# Shaping a nanobody against a ThuA-like domain

The target is a ThuA-like domain-containing protein from Actinomycetes.

Target sequence: MTHTHPQTQSAVSSTSAPAPRLPRTALLHTASGYQLSALADPALTPHQIETVYLPDLEPGGLDAFDIVIVADREHPGLLARRAADIWAVAERGGVLVIFGENAAHEWVPGITWEARPTNFWWWRTGEDHGMRIRNLDDQVWPYFTKRAMIWHHHGIFQPPVGAIPLVTVEENGVEVGATTYIDRVSTPGEIFMTTMDPVFHHGAGFMPGATQLLCQTLRWAEDRAIARIASGQLAP

Starting nanobody, numbered sequentially along its chain: QVQLVESGGALVQPGGSLRLSCAASGFTSPPILARWYRQAPGKEREWVAGMNLLTGEPSYEDSVKGRFTISRDDARNTVYLQMNSLKPEDTAVYYCNVQSLHSYWGQGTQVTVSS

A model of the two together, with the target as the first chain:
């Protein structure tokens, strides 16, 4: 796991460096019952999430945030209307998390998405669900369990060129796409993309893997933003 | 529009008690979660206690369990933090955070535990 470096001695003699500020996290939602139930859950309290109601979001309304989380199952038209503001967090070196069932291919540049029949029962039947953990040496993996990353999905992405797949899908021996990937090449920031919908399932209260994915993603995003502030990749 | 005003911070001796209040006004949608955070000088803000306002269920950080109690008065739109058996390490500015459609922070109230 990489970390921020201590202040190195510079050519300019300085008696102090500013302490890294804490990152601010916005979670974009549309106030569905499951979203509100998830957002009310004390398990999320350590993450200092600031809720942002997507229909009220105006241009520039995300400028103060270092982390933007797009909750799953939002209205694609509302997302598309504010896509520039959502994308801008990554453009300024921040962390963007996009959860599934958001038609991301319609408003996120450089990706395609293909629907797949959802296999809700693979754990019961013992059949090969086709999902494969990839790139285990990536700094993201200390934050995530297999249970968080491997559960049902509704489709696959073709990630942008140079993105890092974390979970891929294999069909008949052929890799057909990814359910989850990290993109560190399209912008100065980091984009965590998944087809999975952990806010919905956490709010519904029956999928421990969904709760793990939600909480582990938040912890990862916070640590990444802290590191980016400390290194100057995000403004102090 | 929305305002959160903390009050009740004071200087107290170790072992003493305080009750903090967070009075809310201006909400157009019901709050769903109330939280208390604290920040000592030069330290990161840390979570202390929370209450799911949809269910009434409280939660606490381990170091305050059994000493602090979060509660609410819906008629007064106020959330409370009862702090008992106070220790010098509880010295901090205490902040109220309330989530509704949006999240809001209060201005903070100073708690100092010193002999």
């Amino acid at each position: 796991m990489t970390h921020t470096h201590p202040q190195t001695q510079s050519a300019v003699s300085s008696t102090s460096a500013p302490a890294p500020r804490l990152p601010r996290t916005a979670l974009l939602h549309t106030a569905s019952g499951y979203q509100l139930s998830a957002l009310a859950d004390p398990a999320l309290t350590p993450h200092q999430i600031e809720t942002v109601y997507l229909p009220d979001l105006e241009p520039g309304g995300l400028d103060a945030f270092d982390i933007v989380i797009v909750a799953d199952r939002e209205h694609p038209g509302l997302l598309a209307r504010r896509a520039a503001d959502i994308w801008a967090v990554a453009e300024r070196g921040g962390v963007l998390v996009i959860f599934g069932e958001n038609a991301a291919h319609e408003w996120v540049p450089g990706i395609t998405w293909e629907a797949r029949p959802t296999n809700f029962w693979w754990w019961r039947t013992g059949e090969d669900h086709g999902m494969r953990i990839r790139n285990l040496d990536d700094q993201v993996w200390p934050y995530f369990t297999k249970r968080a990353m491997i559960w049902h999905h509704h489709g696959i992405f073709q990630p942008p060129v140079g993105a890092i797949p974390l979970v891929t899908v294999e069909e008949n021996g052929v890799e057909v796409g990814a359910t989850t990937y990290i993109d560190r090449v399209s912008t100065p920031g980091e984009i965590f993309m998944t087809t999975m919908d952990p806010v919905f399932h956490h709010g519904a209260g029956f999928m421990p893997g969904a709760t793990q994915l939600l909480c582990q993603t938040l912890r990862w995003a916070e640590d990444r933003a802290i590191a980016r502030i400390a290194s100057g990749q995000l403004a102090p | 529009q929305v305002q959160l005003v903390e009050s009740g911070g004071a200087l107290v001796q170790p072992g003493g008690s305080l009750r903090l209040s967070c009075a809310a006004s201006g909400f157009t949608s019901p709050p769903i979660l109330a939280r208390w955070y604290r920040q000592a000088p030069g330290k990161e803000r840390e979570w202390v206690a929370g209450m799911n306002l949809l269910t009434g269920e409280p939660s606490y950080e381990d170091s305050v369990k059994g000493r602090f109690t979060i509660s609410r008065d819906d008629a007064r739109n106020t959330v409370y933090l009862q702090m008992n058996s106070l220790k010098p390490e509880d010295t901090a500015v205490y902040y109220c955070n309330v989530q509704s459609l949006h999240s809001y922070w209060g201005q903070g109230t100073q708690v100092t535990v010193s002999s």

All structures and effects on binding described here are computed rather than measured.

## CDR1, CDR2 and the region around target Ala40

Binder Ile32, in CDR1, rests against target Leu36, Leu39 and Ala40. What happens when I32V shortens it by one carbon?

Result: Predicted binding is much weaker, and the starting design remains the reference, the best so far on which each variant is built and judged. The variant cannot be placed reliably on the target. Isoleucine's extra reach may be needed to cover this hydrophobic patch.

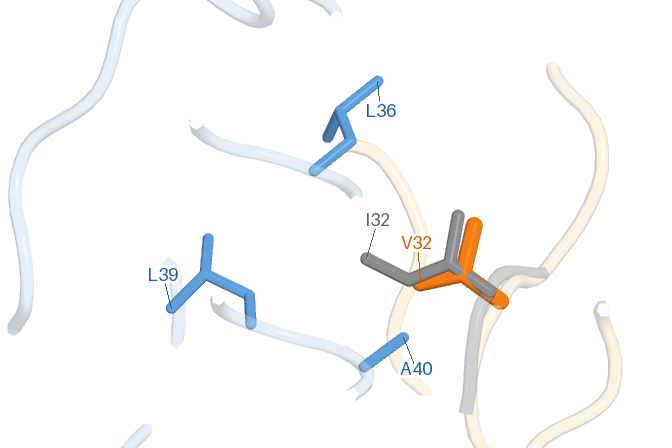
I32V beside target Leu36, Leu39 and Ala40, with the old side chain gray, the new one orange and target residues blue. The close-ups each come from a single predicted structure, whose polar contacts are dashed; a bond that most other predictions lack is treated as absent in the text.

In CDR2, binder Asn52 hydrogen-bonds to the backbone of target Ala40 and lies against Ala40 and Pro42. How does the smaller side chain of N52S fare?

Result: The substitution is expected to help and joins the reference. Ser52 keeps the hydrogen bond without the packing, while binder Glu57 gains contact with target Pro42. A compact residue may fit more easily, though other contacts also come and go.

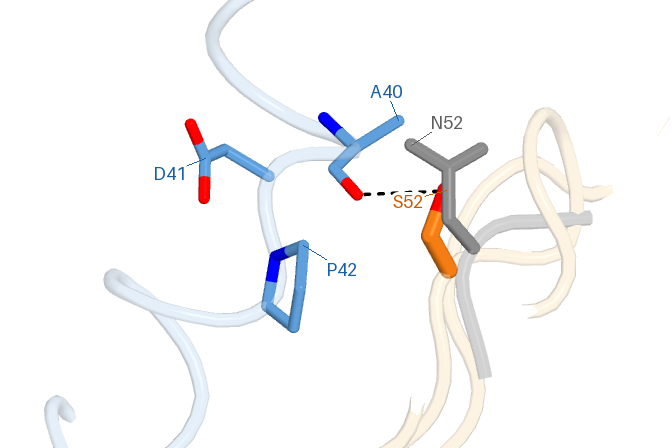
N52S with target Ala40, Asp41 and Pro42.

## The target's strand and neighbouring helices

Binder Ser103, in CDR3, touches target Glu50 and hydrogen-bonds to the backbone and side chain of Thr51, both in a strand. What does S103D do here?

Result: It is expected to hurt badly and is discarded. No dependable complex emerges, perhaps because aspartate is larger and brings negative charge close to target Glu50.

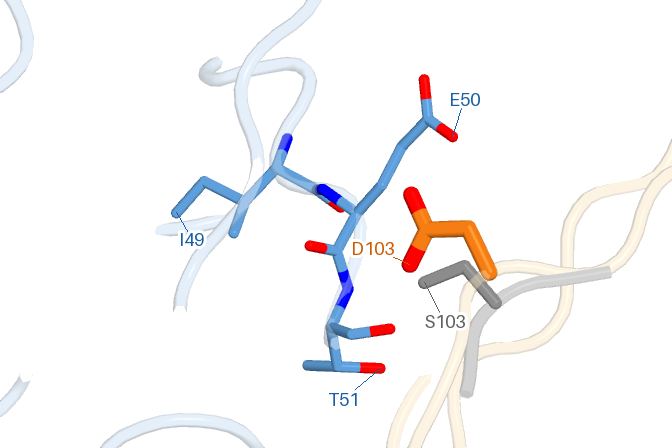
S103D overlaid on the reference pose, with target Ile49, Glu50 and Thr51.

Binder Leu33 sits against target Ala40 and Thr45. What follows when L33Q replaces its hydrophobic tip with an amide?

Result: Predicted binding is stronger, making this variant the reference. Gln33 retains both contacts and adds hydrogen bonds to target Thr45 and the backbones of Leu39, Ala40 and Asp41. Satisfying these polar groups probably outweighs the hydrogen bonds lost elsewhere.

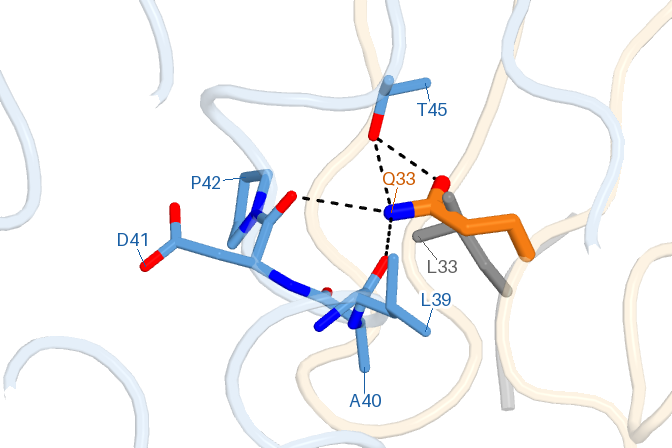
L33Q with target Leu39, Ala40, Asp41, Pro42 and Thr45.

Binder Ser59 only grazes target Thr45 and Pro46. How does the interface respond to the large aromatic ring of S59W?

Result: Predicted binding weakens sharply, so Ser59 stays. The tryptophan meets target Pro42, but binder Gln33 loses its packing against Ala40 and its bond to Asp41, and binder Arg35 loses its bond to the target's Thr45 backbone. The bulk may push more valuable contacts apart.

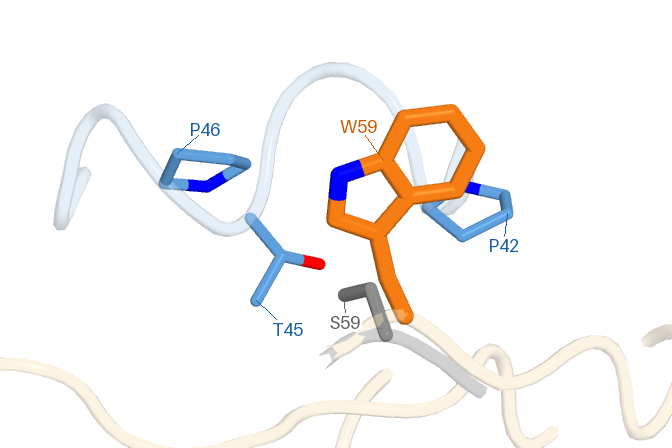
S59W with target Pro42, Thr45 and Pro46.

Binder Ser100 uses its backbone to hydrogen-bond with target Thr51. Does S100T, which keeps the hydroxyl and adds a methyl group, make a difference?

Result: The variant is set aside with far weaker predicted binding, and its position on the target is uncertain. The contacts do not explain this, although branching near the backbone could alter the shape of CDR3.

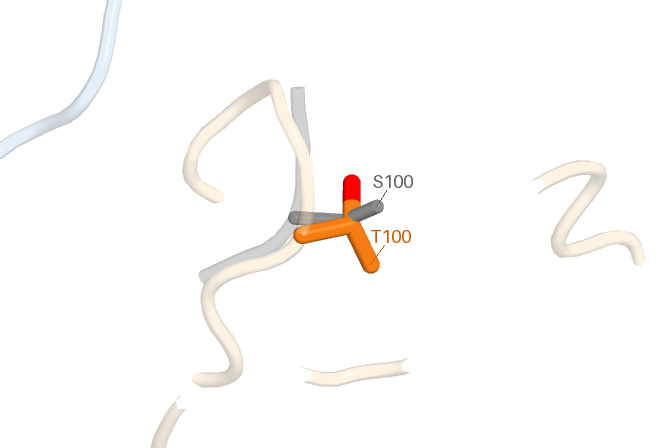
S100T overlaid on the reference pose, with no target residue near enough to draw.

Binder Ser52 now touches target Pro42 as well as bonding to the Ala40 backbone. What comes of a long, positively charged side chain, S52R?

Result: This is expected to hurt greatly, and serine is retained. Modelling finds no convincing arrangement of the pair. Together with serine's advantage over asparagine, that suggests space is limited.

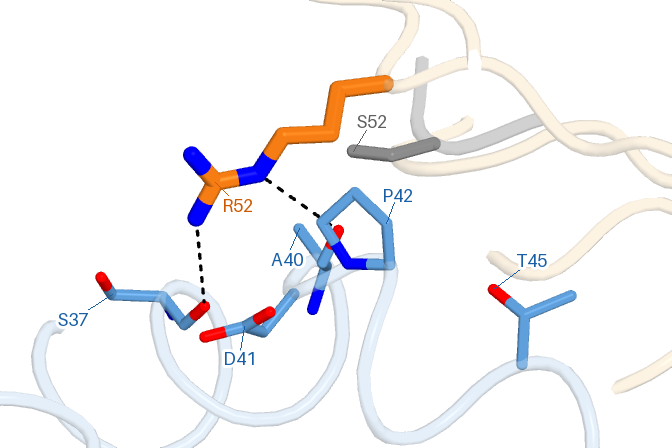
S52R with target Ser37, Ala40, Asp41, Pro42 and Thr45.

Binder Gln33 bonds to target Thr45 and to the backbone from Leu39 to Asp41. What if Q33A reduces it to a methyl group?

Result: Predicted binding is much weaker, so Gln33 remains. Alanine merely brushes target Leu39 and Ala40, and binder Arg35 loses bonds too. The position seems to need both reach and a polar tip.

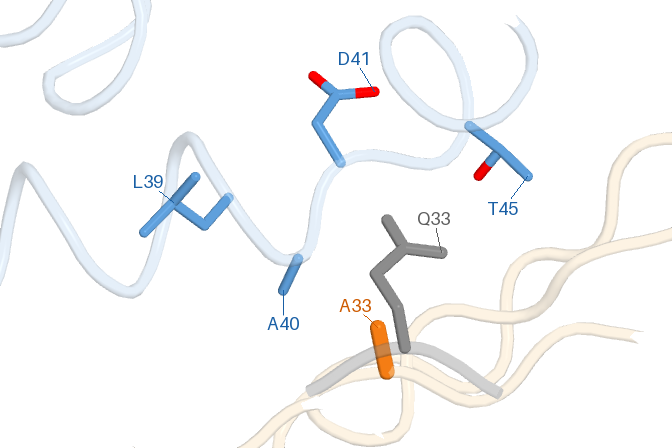
Q33A with target Leu39, Ala40, Asp41 and Thr45.

## CDR3 near target Tyr53 and Asp56

Binder His102 lies against target Val52, Tyr53 and Asp56, hydrogen-bonding to Asp56 and, through its own backbone, to Thr51. How does H102N compare?

Result: With stronger predicted binding, it becomes the reference. Asn102 gives up the ring's packing, keeps a bond to target Asp56 and adds one to the Tyr53 backbone. Well-placed polar groups appear to matter more here than bulk.

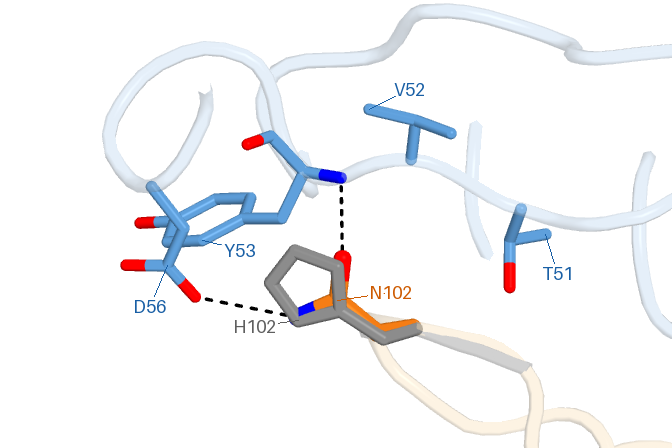
H102N with target Thr51, Val52, Tyr53 and Asp56.

Binder Asn102 thus links target Tyr53 and Asp56. What happens when N102G removes the side chain and frees the backbone?

Result: The substitution is expected to hurt and is not kept. Gly102 makes only a backbone bond to target Thr51, and the nanobody shifts, rearranging contacts as far away as binder Arg35. Asparagine's bonds may help hold the loop in place.

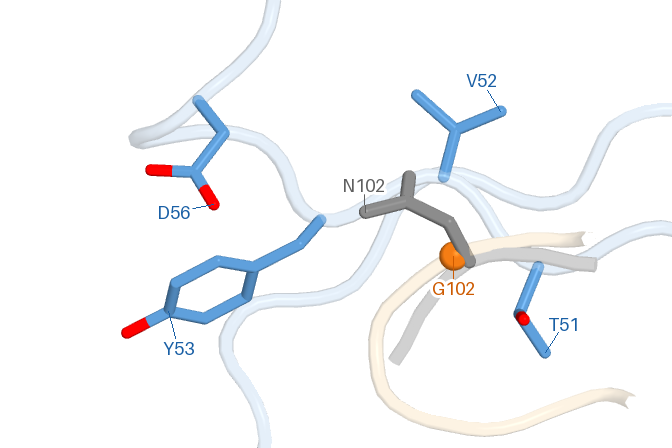
N102G with target Thr51, Val52, Tyr53 and Asp56.

## The target's stretch from Leu44 to Thr51

Binder Arg35 touches target Thr45 and hydrogen-bonds to the backbones of Leu44, Thr45 and His47. What does reversing its charge with R35E do?

Result: Predicted binding is far weaker, leaving the reference unchanged. There is no trustworthy placement to inspect, but charged glutamate cannot donate hydrogen bonds and probably sits poorly among backbone carbonyls.

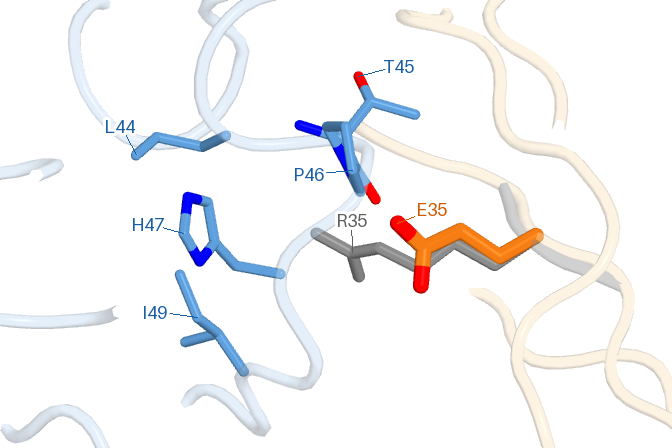
R35E overlaid on the reference pose, with target Leu44, Thr45, Pro46, His47 and Ile49.

And what if R35Y exchanges that same backbone-bonding arginine for a neutral aromatic residue?

Result: This is expected to help greatly, and the variant becomes the reference. Tyr35 lies against target Thr45, Gln48 and Ile49 and bonds to the Ile49 backbone. Binder Tyr37 gains a bond to target Gln48 and binder Gln99 gains contacts with Glu50 and Thr51, while binder Ser103 loses its side-chain bonds to Thr51. Positive charge appears unnecessary here, and a ring that both packs and hydrogen-bonds seems the better match.

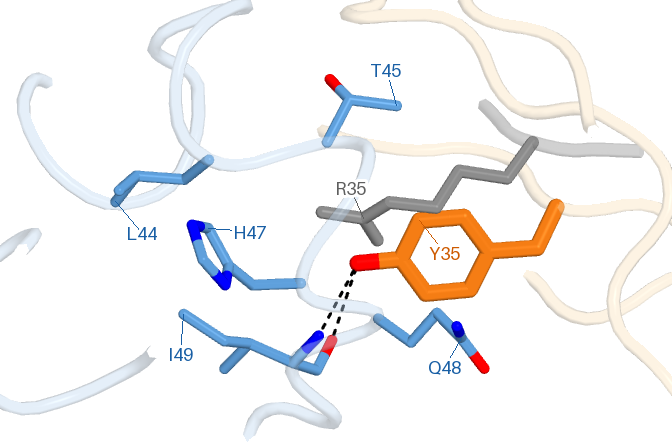
R35Y with target Leu44, Thr45, His47, Gln48 and Ile49.

Binder Ser103 now touches and hydrogen-bonds to target Glu50, while its backbone pairs with that of Thr51. How does S103D fare in this setting?

Result: Predicted binding is again much weaker, and serine stays. The complex is poorly defined, consistent with crowding or with repulsion from target Glu50.

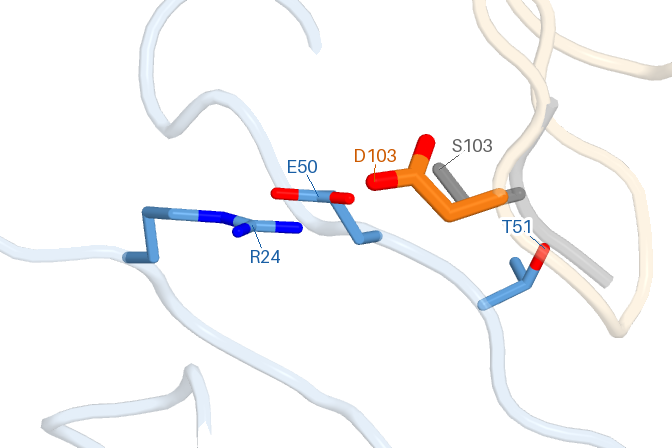
S103D overlaid on the reference pose, with target Arg24, Glu50 and Thr51.

What about S103L, which swaps the serine beside target Glu50 and Thr51 for an uncharged, hydrophobic residue?

Result: Leucine is also expected to hurt severely and is dropped, with no reliable bound arrangement. Charge alone therefore seems unable to explain this position, where serine's small size and hydroxyl may both matter.

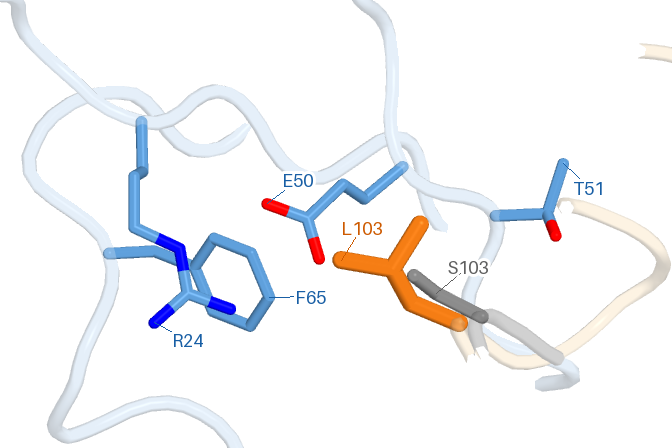
S103L overlaid on the reference pose, with target Arg24, Glu50, Thr51 and Phe65.

## The whole interface

The best design carries L33Q/R35Y/N52S/H102N, and its predicted binding is much stronger than that of the starting nanobody.

Final sequence: QVQLVESGGALVQPGGSLRLSCAASGFTSPPIQAYWYRQAPGKEREWVAGMSLLTGEPSYEDSVKGRFTISRDDARNTVYLQMNSLKPEDTAVYYCNVQSLNSYWGQGTQVTVSS

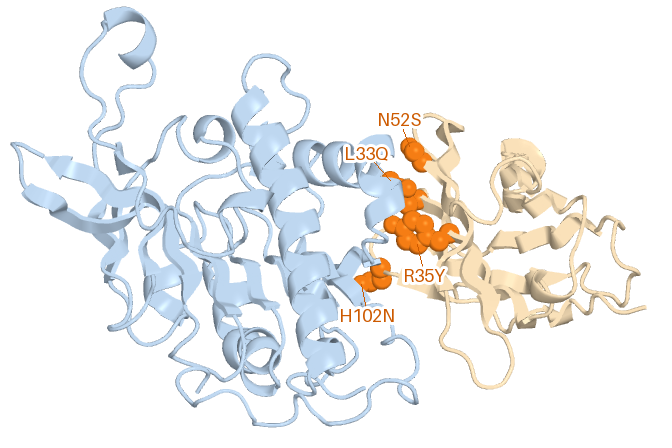
The final complex, with the target pale blue, the binder pale orange and the L33Q/R35Y/N52S/H102N side chains as orange spheres.

The predictions favor neutral side chains that hydrogen-bond to this target's exposed backbone. On the binder, that means glutamine at 33 for target Leu39 to Asp41, tyrosine at 35 for Ile49 and the surface beside it, a small serine at 52 for Ala40, and asparagine at 102 for Tyr53 and the nearby Asp56 side chain. They also favor keeping binder Ile32 on the hydrophobic patch, and Ser100 and Ser103 along the target's strand.

They argue against shortening binder residues 32, 33 or 102 from these choices, adding bulk at 52, 59 or 103, branching at 100, and placing negative charge at 35 or 103.